Mutating an antibody Fv against a DUF2624 family protein

The target is a DUF2624 family protein from Amphibacillus, possibly a single domain of it: MNPIFKKVVRKKLTEVSPSELIIQAQDYQVELTQNQATQIVNMLKQKKLDPFKKTDLVKMLTFLEQITDQATVKKAKIILNQFIKQYDIAEWFY

The starting Fv, with VH and VL each numbered sequentially: VH: EVQLVESGGGLIQPGGSLRLSCSASEFTISDSWMTWVRQAPGKGLEWVSIISRSGRIDYADSVKGRFSISRDDSRNTLYLQMNSLRAEDTAVYYCAREYFYLGEKFFAIPIDIWGQGTMVTVSS VL: QSALTQPPSASGSPGQSVTISCTGTRSDVGSLDSVSWYQQHPGKAPKLIISEVSKRPSGVPARFSGSKSGNRASLTVSGLQTEDEADYYCSSDKGPRPYLVFGTGTKVTVL

Here is the predicted structure of the unmutated complex.
Amino acid sequence: MNPIFKKVVRKKLTEVSPSELIIQAQDYQVELTQNQATQIVNMLKQKKLDPFKKTDLVKMLTFLEQITDQATVKKAKIILNQFIKQYDIAEWFY
Amino acid sequence: EVQLVESGGGLIQPGGSLRLSCSASEFTISDSWMTWVRQAPGKGLEWVSIISRSGRIDYADSVKGRFSISRDDSRNTLYLQMNSLRAEDTAVYYCAREYFYLGEKFFAIPIDIWGQGTMVTVSS
Amino acid sequence: QSALTQPPSASGSPGQSVTISCTGTRSDVGSLDSVSWYQQHPGKAPKLIISEVSKRPSGVPARFSGSKSGNRASLTVSGLQTEDEADYYCSSDKGPRPYLVFGTGTKVTVL
């Protein structure tokens, strides 16, 4: 698996702005408030969690639920499973 | 029907080599995680080896350096090359399909398709 | 050693319920939130009957149910029938990938 793509994804997660996150979430029919998006971005910058580490991803989803709600997390999981299948990235998770 | 059929088992002396084959029908093995699981007579299930969709490979510690998993995409066939066989390798060997996904609370890796198995006996 | 321990046997009469435990014995065998259960009749390949602790694949009878509490998962077979006599195995994701670990197995006898 190409480690450069993993680094790009990790970098993009830490560099996203609240406004960008709101726009990108809308593309997947997820509505975020400015306050929610700001809290998500701050969590991403502060916690230094690796989205490809299985336990860290679960922590990130737990924080997402705390900031938003169960329905938003359910949508996020569906989207993630679609990406795992579509882009063949199951092997990225450790 | 989606099926996995193993072949190539038999009786072999310790130190010998054997190659198992697993033919898949009605699905493409390169689209799935494929695994070998073995079961010694009267014993439990033991995970042996895996090959991912992209060709990444791993082994149980008990077989590292002696066993080699591979696949031939043109023949839709999975292989297990077993070298330096020992008596403790005596088992039924199952070919299987794993499915990896993020579930409600954690990741899940169920084995949803099993072959019927092929018997390997390592005996002096 | 296997990181998942099961009782070697369990038994019940037709119509009764039997519960099989699957206990993590090592700290790196997560929360068992991903546990699967397999049924194996003599001379046959294993069959998936439960995934994600409690989810039944299509075609698996509702009398099979799963649960967990802490580091212990359970499979319950209610309304026990003679065809339920089999060996049962749990399994869990033992990160890092791609390691699966199986439980030690439980032989269920229908009396």
């Amino acid at each position: 698996m190409n480690p450069i793509f993993k680094k790009v994804v990790r970098k993009k997660l830490t560099e996203v702005s609240p406004s960008e996150l709101i726009i990108q979430a809308q593309d997947y029919q997820v509505e975020l408030t400015q306050n929610q998006a700001t809290q998500i971005v701050n969590m991403l910058k502060q916690k230094k969690l690796d989205p490809f580490k299985k336990t860290d991803l679960v922590k990130m989803l737990t924080f997402l639920e705390q900031i938003t709600d169960q329905a938003t997390v359910k949508k996020a999981k569906i989207i993630l499973n679609q990406f795992i299948k579509q882009y063949d990235i199951a092997e990225w998770f450790y | 029907e989606v099926q996995l059929v193993e072949s190539g088992g038999g009786l072999i002396q310790p130190g010998g080599s054997l190659r198992l084959s697993c033919s898949a029908s009605e699905f493409t093995i390169s689209d799935s995680w494929m695994t070998w699981v073995r079961q010694a007579p009267g014993k439990g299930l033991e995970w042996v080896s895996i090959i991912s969709r992209s060709g990444r490979i791993d082994y149980a510690d008990s077989v590292k350096g002696r066993f080699s998993i591979s696949r031939d995409d043109s023949r839709n066939t999975l292989y297990l090359q077993m070298n330096s066989l020992r008596a403790e390798d005596t088992a039924v060997y199952y070919c299987a399909r794993e499915y990896f996904y993020l579930g409600e609370k954690f990741f899940a890796i169920p084995i949803d398709i099993w072959g019927q198995g092929t018997m390997v006996t390592v005996s002096s | 050693q296997s990181a998942l321990t099961q009782p070697p046997s369990a038994s019940g009469s037709p119509g009764q319920s039997v519960t099989i435990s699957c206990t993590g014995t090592r700290s790196d065998v997560g929360s068992l939130d991903s546990v699967s259960w397999y049924q194996q009749h003599p001379g046959k390949a294993p069959k998936l009957i439960i995934s994600e602790v409690s989810k039944r694949p299509s075609g698996v009878p509702a009398r099979f149910s799963g649960s967990k509490s802490g580091n212990r998962a359970s499979l319950t077979v209610s309304g026990l029938q003679t065809e339920d006599e089999a060996d049962y195995y749990c399994s869990s994701d033992k990160g890092p990938r791609p390691y699966l670990v199986f439980g030690t197995g439980t032989k269920v006898t229908v009396l």

All structures and outcomes here are computed predictions, and none has been tested by experiment.

What happens if the starting design, our first incumbent, takes VH S52Y in CDR-H2 and VH F107M in CDR-H3?

Prediction: The pair is predicted to be severely damaging and is dropped. VH S52 has no stable contact, whereas VH F107 rests against target K54, L57 and F93. The candidate cannot be placed reliably on the target, so either the added bulk or the lost ring could be responsible.

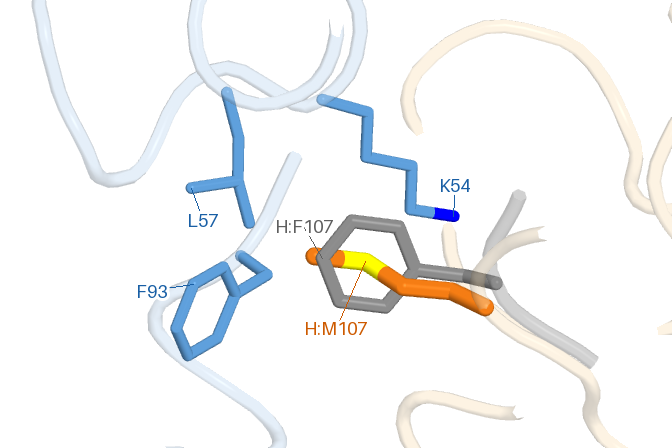
VH F107M with target K54, L57 and F93, showing the old side chain in gray, the new one in orange and the target's residues in blue. In every panel, a dashed line is a polar contact in that particular model; the description keeps to bonds found in a majority of the models.

What about VH S52T on its own?

Prediction: This mutation is predicted to be tolerated, with no real change, and the incumbent stays. Threonine keeps a hydroxyl, adds a methyl group and forms a hydrogen bond to target E91. That bond may do little more than replace bonds to water.

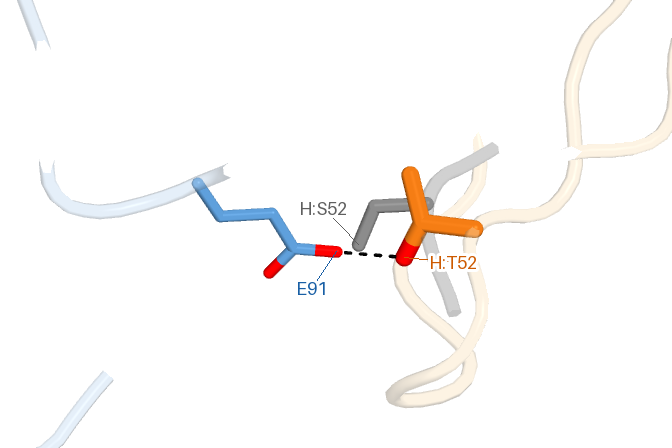
VH S52T beside target E91.

How does a candidate fare with VH F106H in CDR-H3 and VL R97L in CDR-L3?

Prediction: The predicted effect is strongly negative, and neither mutation is kept. In the incumbent, VH F106 covers target K54, T55 and V58, and VL R97 leans on target E91. Histidine makes the ring smaller and more polar, while leucine removes a positive charge near an acid. Either could explain why no dependable complex emerges.

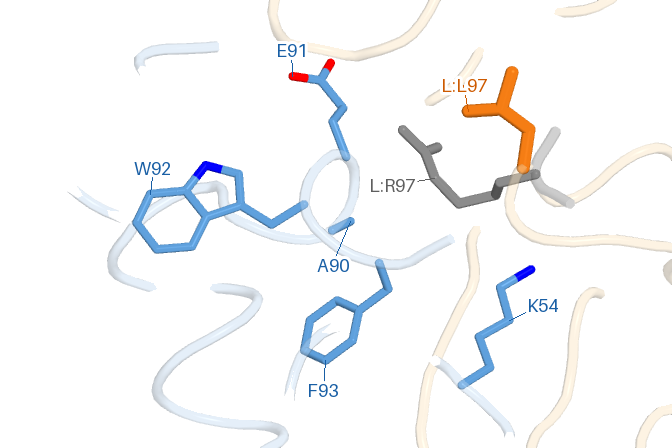
VL R97L, overlaid on the earlier design's pose, with target K54, A90, E91, W92 and F93.

And if we make VH S52L?

Prediction: Leucine is predicted to be advantageous, and this candidate becomes the incumbent. Unlike serine, it lies against target E91. Glutamate has a nonpolar stem beneath its charged tip, and covering that stem may be worth more than threonine's hydrogen bond.

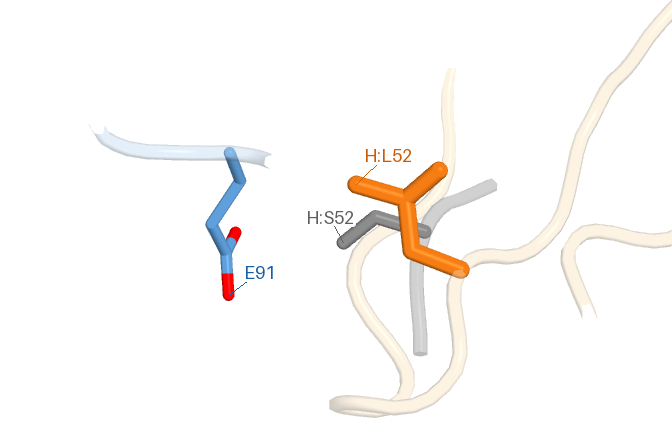
VH S52L next to target E91.

What do VH F100Y and VH L102Q, both in CDR-H3, do together?

Prediction: They are predicted to be highly damaging, so the incumbent stands. VH F100 sits against target I84, A90 and F93. VH L102 meets target L61, K77 and L80, and makes a backbone hydrogen bond to target N81. Both mutations bring polar groups to largely nonpolar surfaces, a plausible reason why the candidate has no reliable placement.

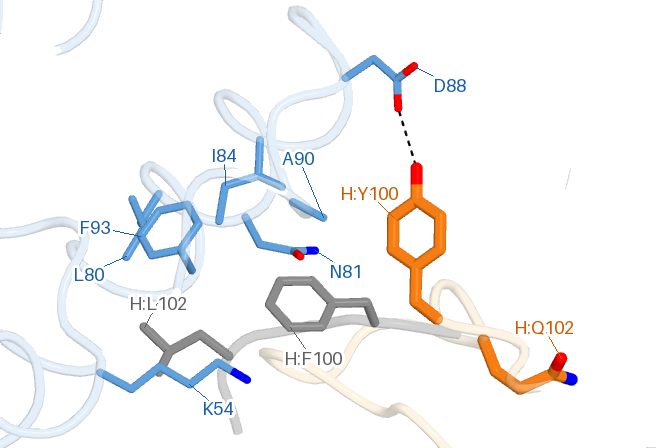
VH F100Y and L102Q among target K54, L80, N81, I84, D88, A90 and F93.

What should we expect from VH F106N alone?

Prediction: A large negative effect is predicted, and phenylalanine stays. Its ring spans target K54, T55 and V58, whereas asparagine only grazes V58. With just one mutation, the loss belongs to this position, which appears to need a broad nonpolar side chain.

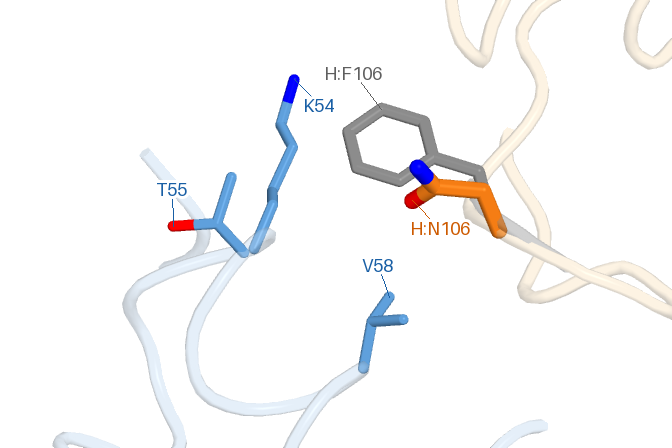
VH F106N with target K54, T55 and V58.

Where do VH I109L in CDR-H3 and VL D93E in CDR-L3 take us?

Prediction: The predicted effect is positive, and both join the incumbent. VH position 109 makes no lasting contact with either side chain. VL E93 keeps the aspartate's salt bridge to target K54, and VH F100 now reaches that lysine too. Glutamate's extra length may suit the bridge, though leucine could also be adjusting the loop.

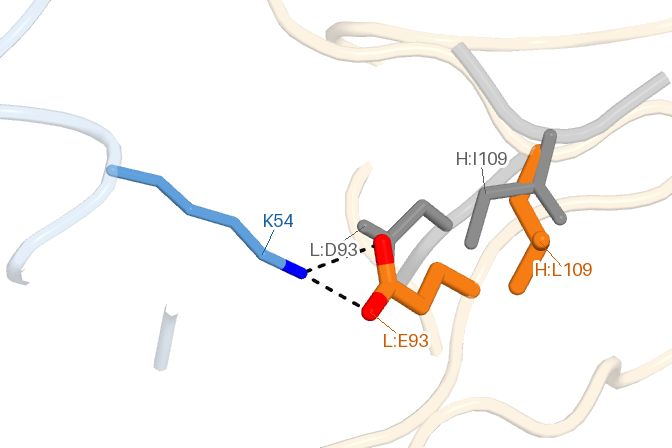
VL D93E and VH I109L with target K54.

What follows from pairing VH R53L in CDR-H2 with VH F106I?

Prediction: This candidate is predicted to be very damaging and is set aside. VH R53 lies against target D88, forms a salt bridge with it and hydrogen bonds to the backbone of target K85. Leucine can make neither polar interaction, and isoleucine lacks the flat ring that covers target K54, T55 and V58. The modelled complex is too uncertain to divide the blame, although VH position 106 has already proved sensitive.

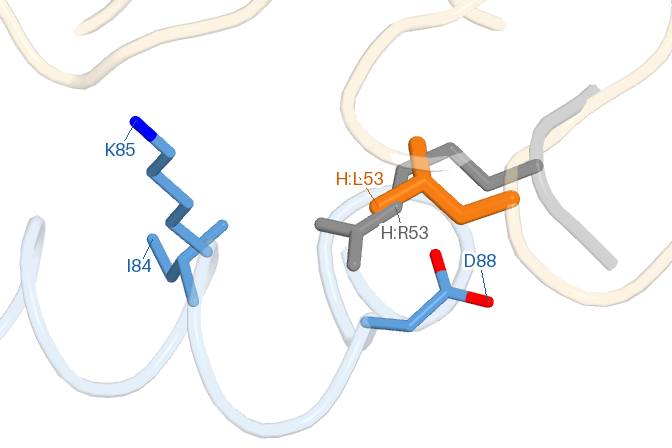
VH R53L near target I84, K85 and D88.

How about VH F100L together with VH F107L?

Prediction: The predicted effect is sharply negative, and both rings are retained. VH F100 contacts target K54, I84, A90 and F93, and VH F107 contacts target K54, L57 and F93. With two leucines, no convincing arrangement is found. Nonpolar character alone seems insufficient, and at least one site probably needs the size or shape of a ring.

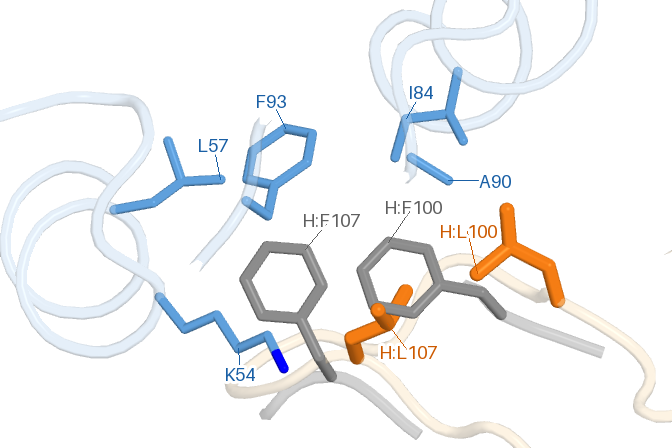
VH F100L and F107L, overlaid on the earlier design's pose, with target K54, L57, I84, A90 and F93.

What does VH R56K do in CDR-H2?

Prediction: Lysine is predicted to be tolerated but brings no gain, so arginine remains. Each only brushes target E91, and exchanging one long positive side chain for another presumably matters little at so light a contact.

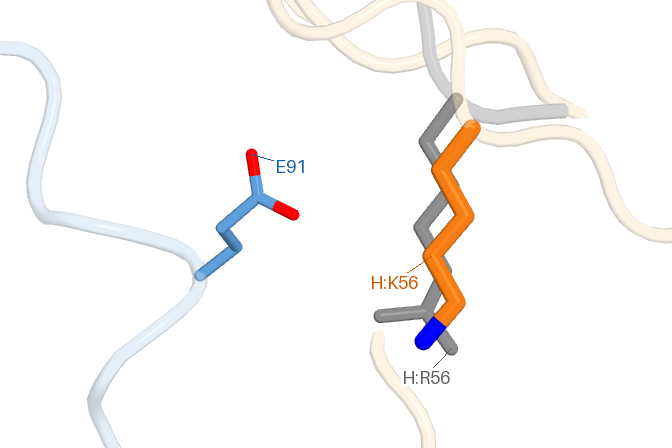
VH R56K beside target E91.

What if VH S54Y in CDR-H2 comes with VH Y101F in CDR-H3?

Prediction: The combination is predicted to be heavily damaging and is discarded. VH position 54 trades a hydrogen bond to target E91 for packing and a backbone hydrogen bond with target D88, while VH position 101 skims target N81 either way. Elsewhere VH R56 settles against target E91, but VH R53 loses its salt bridge to target D88, and VH F100 loses its packing against target K54 and F93. The bulky tyrosine may shift the whole fit, though its effect is not isolated.

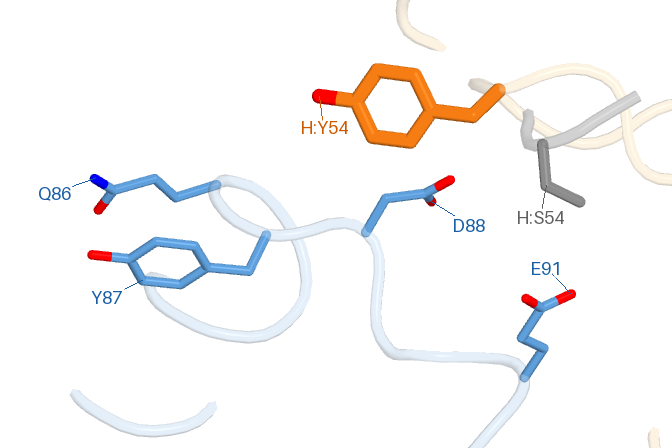
VH S54Y with target Q86, Y87, D88 and E91.

How does VH R53S fare alongside VL P96D in CDR-L3?

Prediction: Together they are predicted to be advantageous, giving a new incumbent. Serine replaces arginine's salt bridge and other contacts with a hydrogen bond to target D88, so that bridge appears dispensable. VL D96 lightly touches target Y94, where proline had no stable contact. VH W33 and F100 now also rest on target Y94, and VH R56 on target E91. The benefit may come from this wider settling, which cannot be credited to either mutation alone.

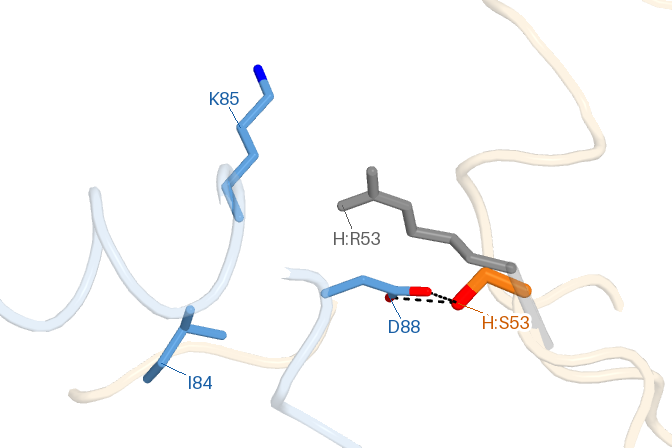
VH R53S near target I84, K85 and D88.

What comes of VH A108V in CDR-H3?

Prediction: The predicted effect is large and negative, so alanine stays. It has no regular contact with the target, yet with valine the Fv cannot be positioned with any certainty. Contacts do not explain this. Perhaps the branched side chain crowds the loop.

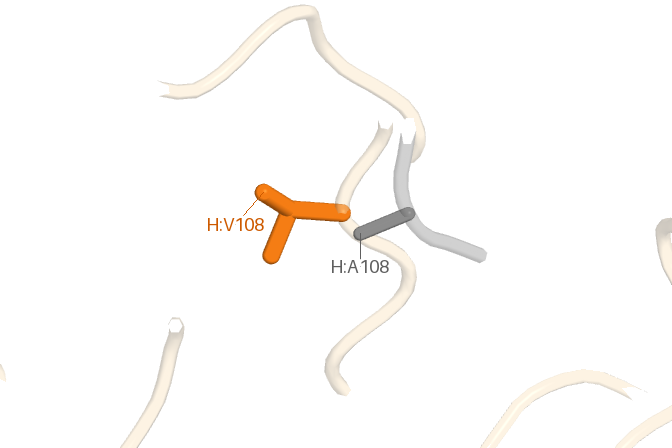
A close view of VH A108V.

And VH G103V, in the same loop?

Prediction: Valine is predicted to be seriously damaging and is not adopted. Glycine's faint contact with target K77 disappears, and VH F106 loses its packing on target K54 and T55. VH Y101 gains packing on target N81 and VL G95 a backbone hydrogen bond to target K54, but these do not compensate. Glycine may permit a turn that holds VH F106 in place.

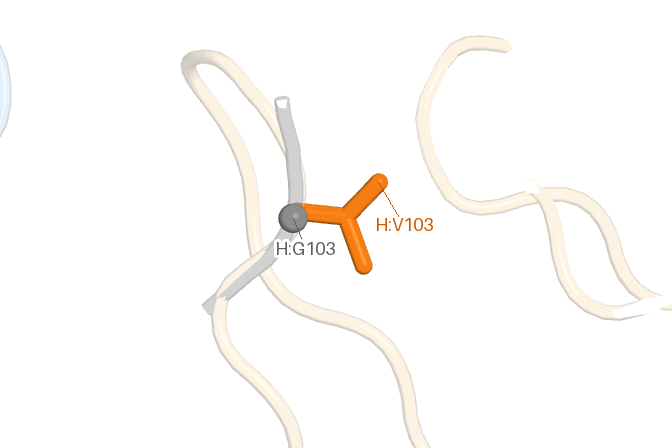
A close view of VH G103V.

What is the result of VH F100E with VL D96S?

Prediction: A strongly negative effect is predicted, leaving the incumbent unchanged. VH F100 nestles among target I84, A90, F93 and Y94, whereas VL D96 hardly reaches target Y94. The candidate yields no trustworthy complex. Putting a charge into that nonpolar patch is the likelier cause, though the mutations are not tested separately.

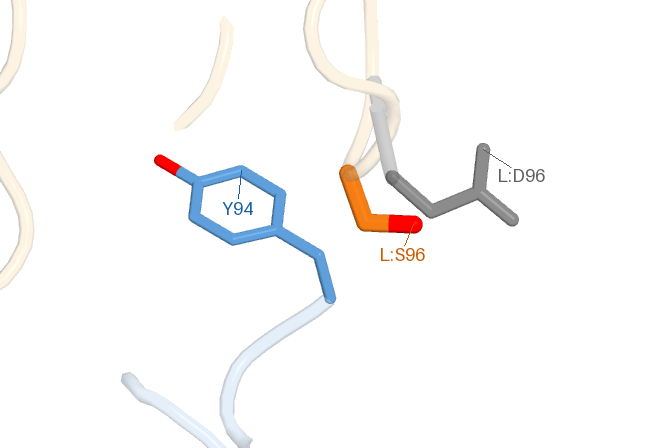
VL D96S, overlaid on the earlier design's pose, with target Y94.

What happens with VH K105D and VH P110E, both in CDR-H3?

Prediction: The pair is predicted to be advantageous and is carried forward. Before and after, VH position 105 only grazes target V58 and VH position 110 makes no persistent contact, so contacts offer no explanation. A more negative loop might complement target lysines such as K54 and K77.

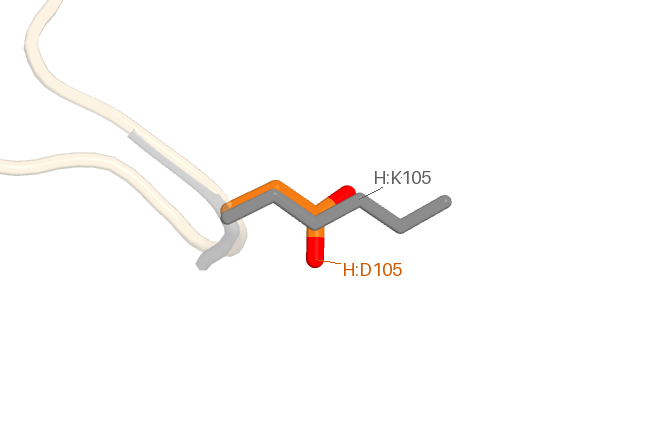
A close view of VH K105D.

This incumbent is the best design overall and is predicted to be far better than the start. It carries VH S52L, R53S, K105D, I109L and P110E, with VL D93E and P96D, and its interface is modelled with confidence.

Its sequence is: VH: EVQLVESGGGLIQPGGSLRLSCSASEFTISDSWMTWVRQAPGKGLEWVSIILSSGRIDYADSVKGRFSISRDDSRNTLYLQMNSLRAEDTAVYYCAREYFYLGEDFFALEIDIWGQGTMVTVSS VL: QSALTQPPSASGSPGQSVTISCTGTRSDVGSLDSVSWYQQHPGKAPKLIISEVSKRPSGVPARFSGSKSGNRASLTVSGLQTEDEADYYCSSEKGDRPYLVFGTGTKVTVL

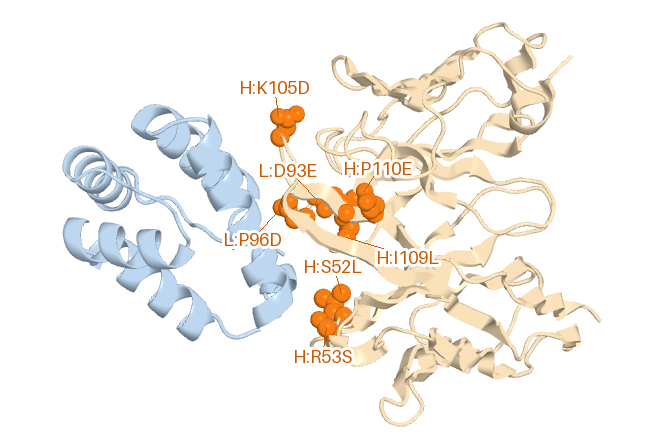
The whole final complex, with the target pale blue, the binder pale orange and side chains that differ from the start as orange spheres.

So what does this target want from a binder? The predictions favor a nonpolar core supplied by CDR-H3. VH F100 lies against target K54, I84, A90, F93 and Y94, while VH F106 and F107 together cover target K54, T55, L57, V58 and F93. VH L102 meets target L61, K77 and L80, with backbone hydrogen bonds linking the loop to target K77 and N81. The case for phenylalanine is most direct at VH position 106, since the other core residues change only in pairs.

Around that core, the predictions favor leucine at VH position 52 against target E91, which also takes a hydrogen bond from VH S54 and a salt bridge from VH R56. The preferred design offers a small hydroxyl side chain, VH S53, to target D88 and an acid, VL E93, to target K54. It surrounds target Y94 with VH W33 and F100 and VL E93 and P98, and carries further acids at the margins.

The predictions argue against shrinking the core side chains or making them polar, against valine at VH G103 or A108 and, less certainly, against bulky aromatics at VH positions 52 and 54.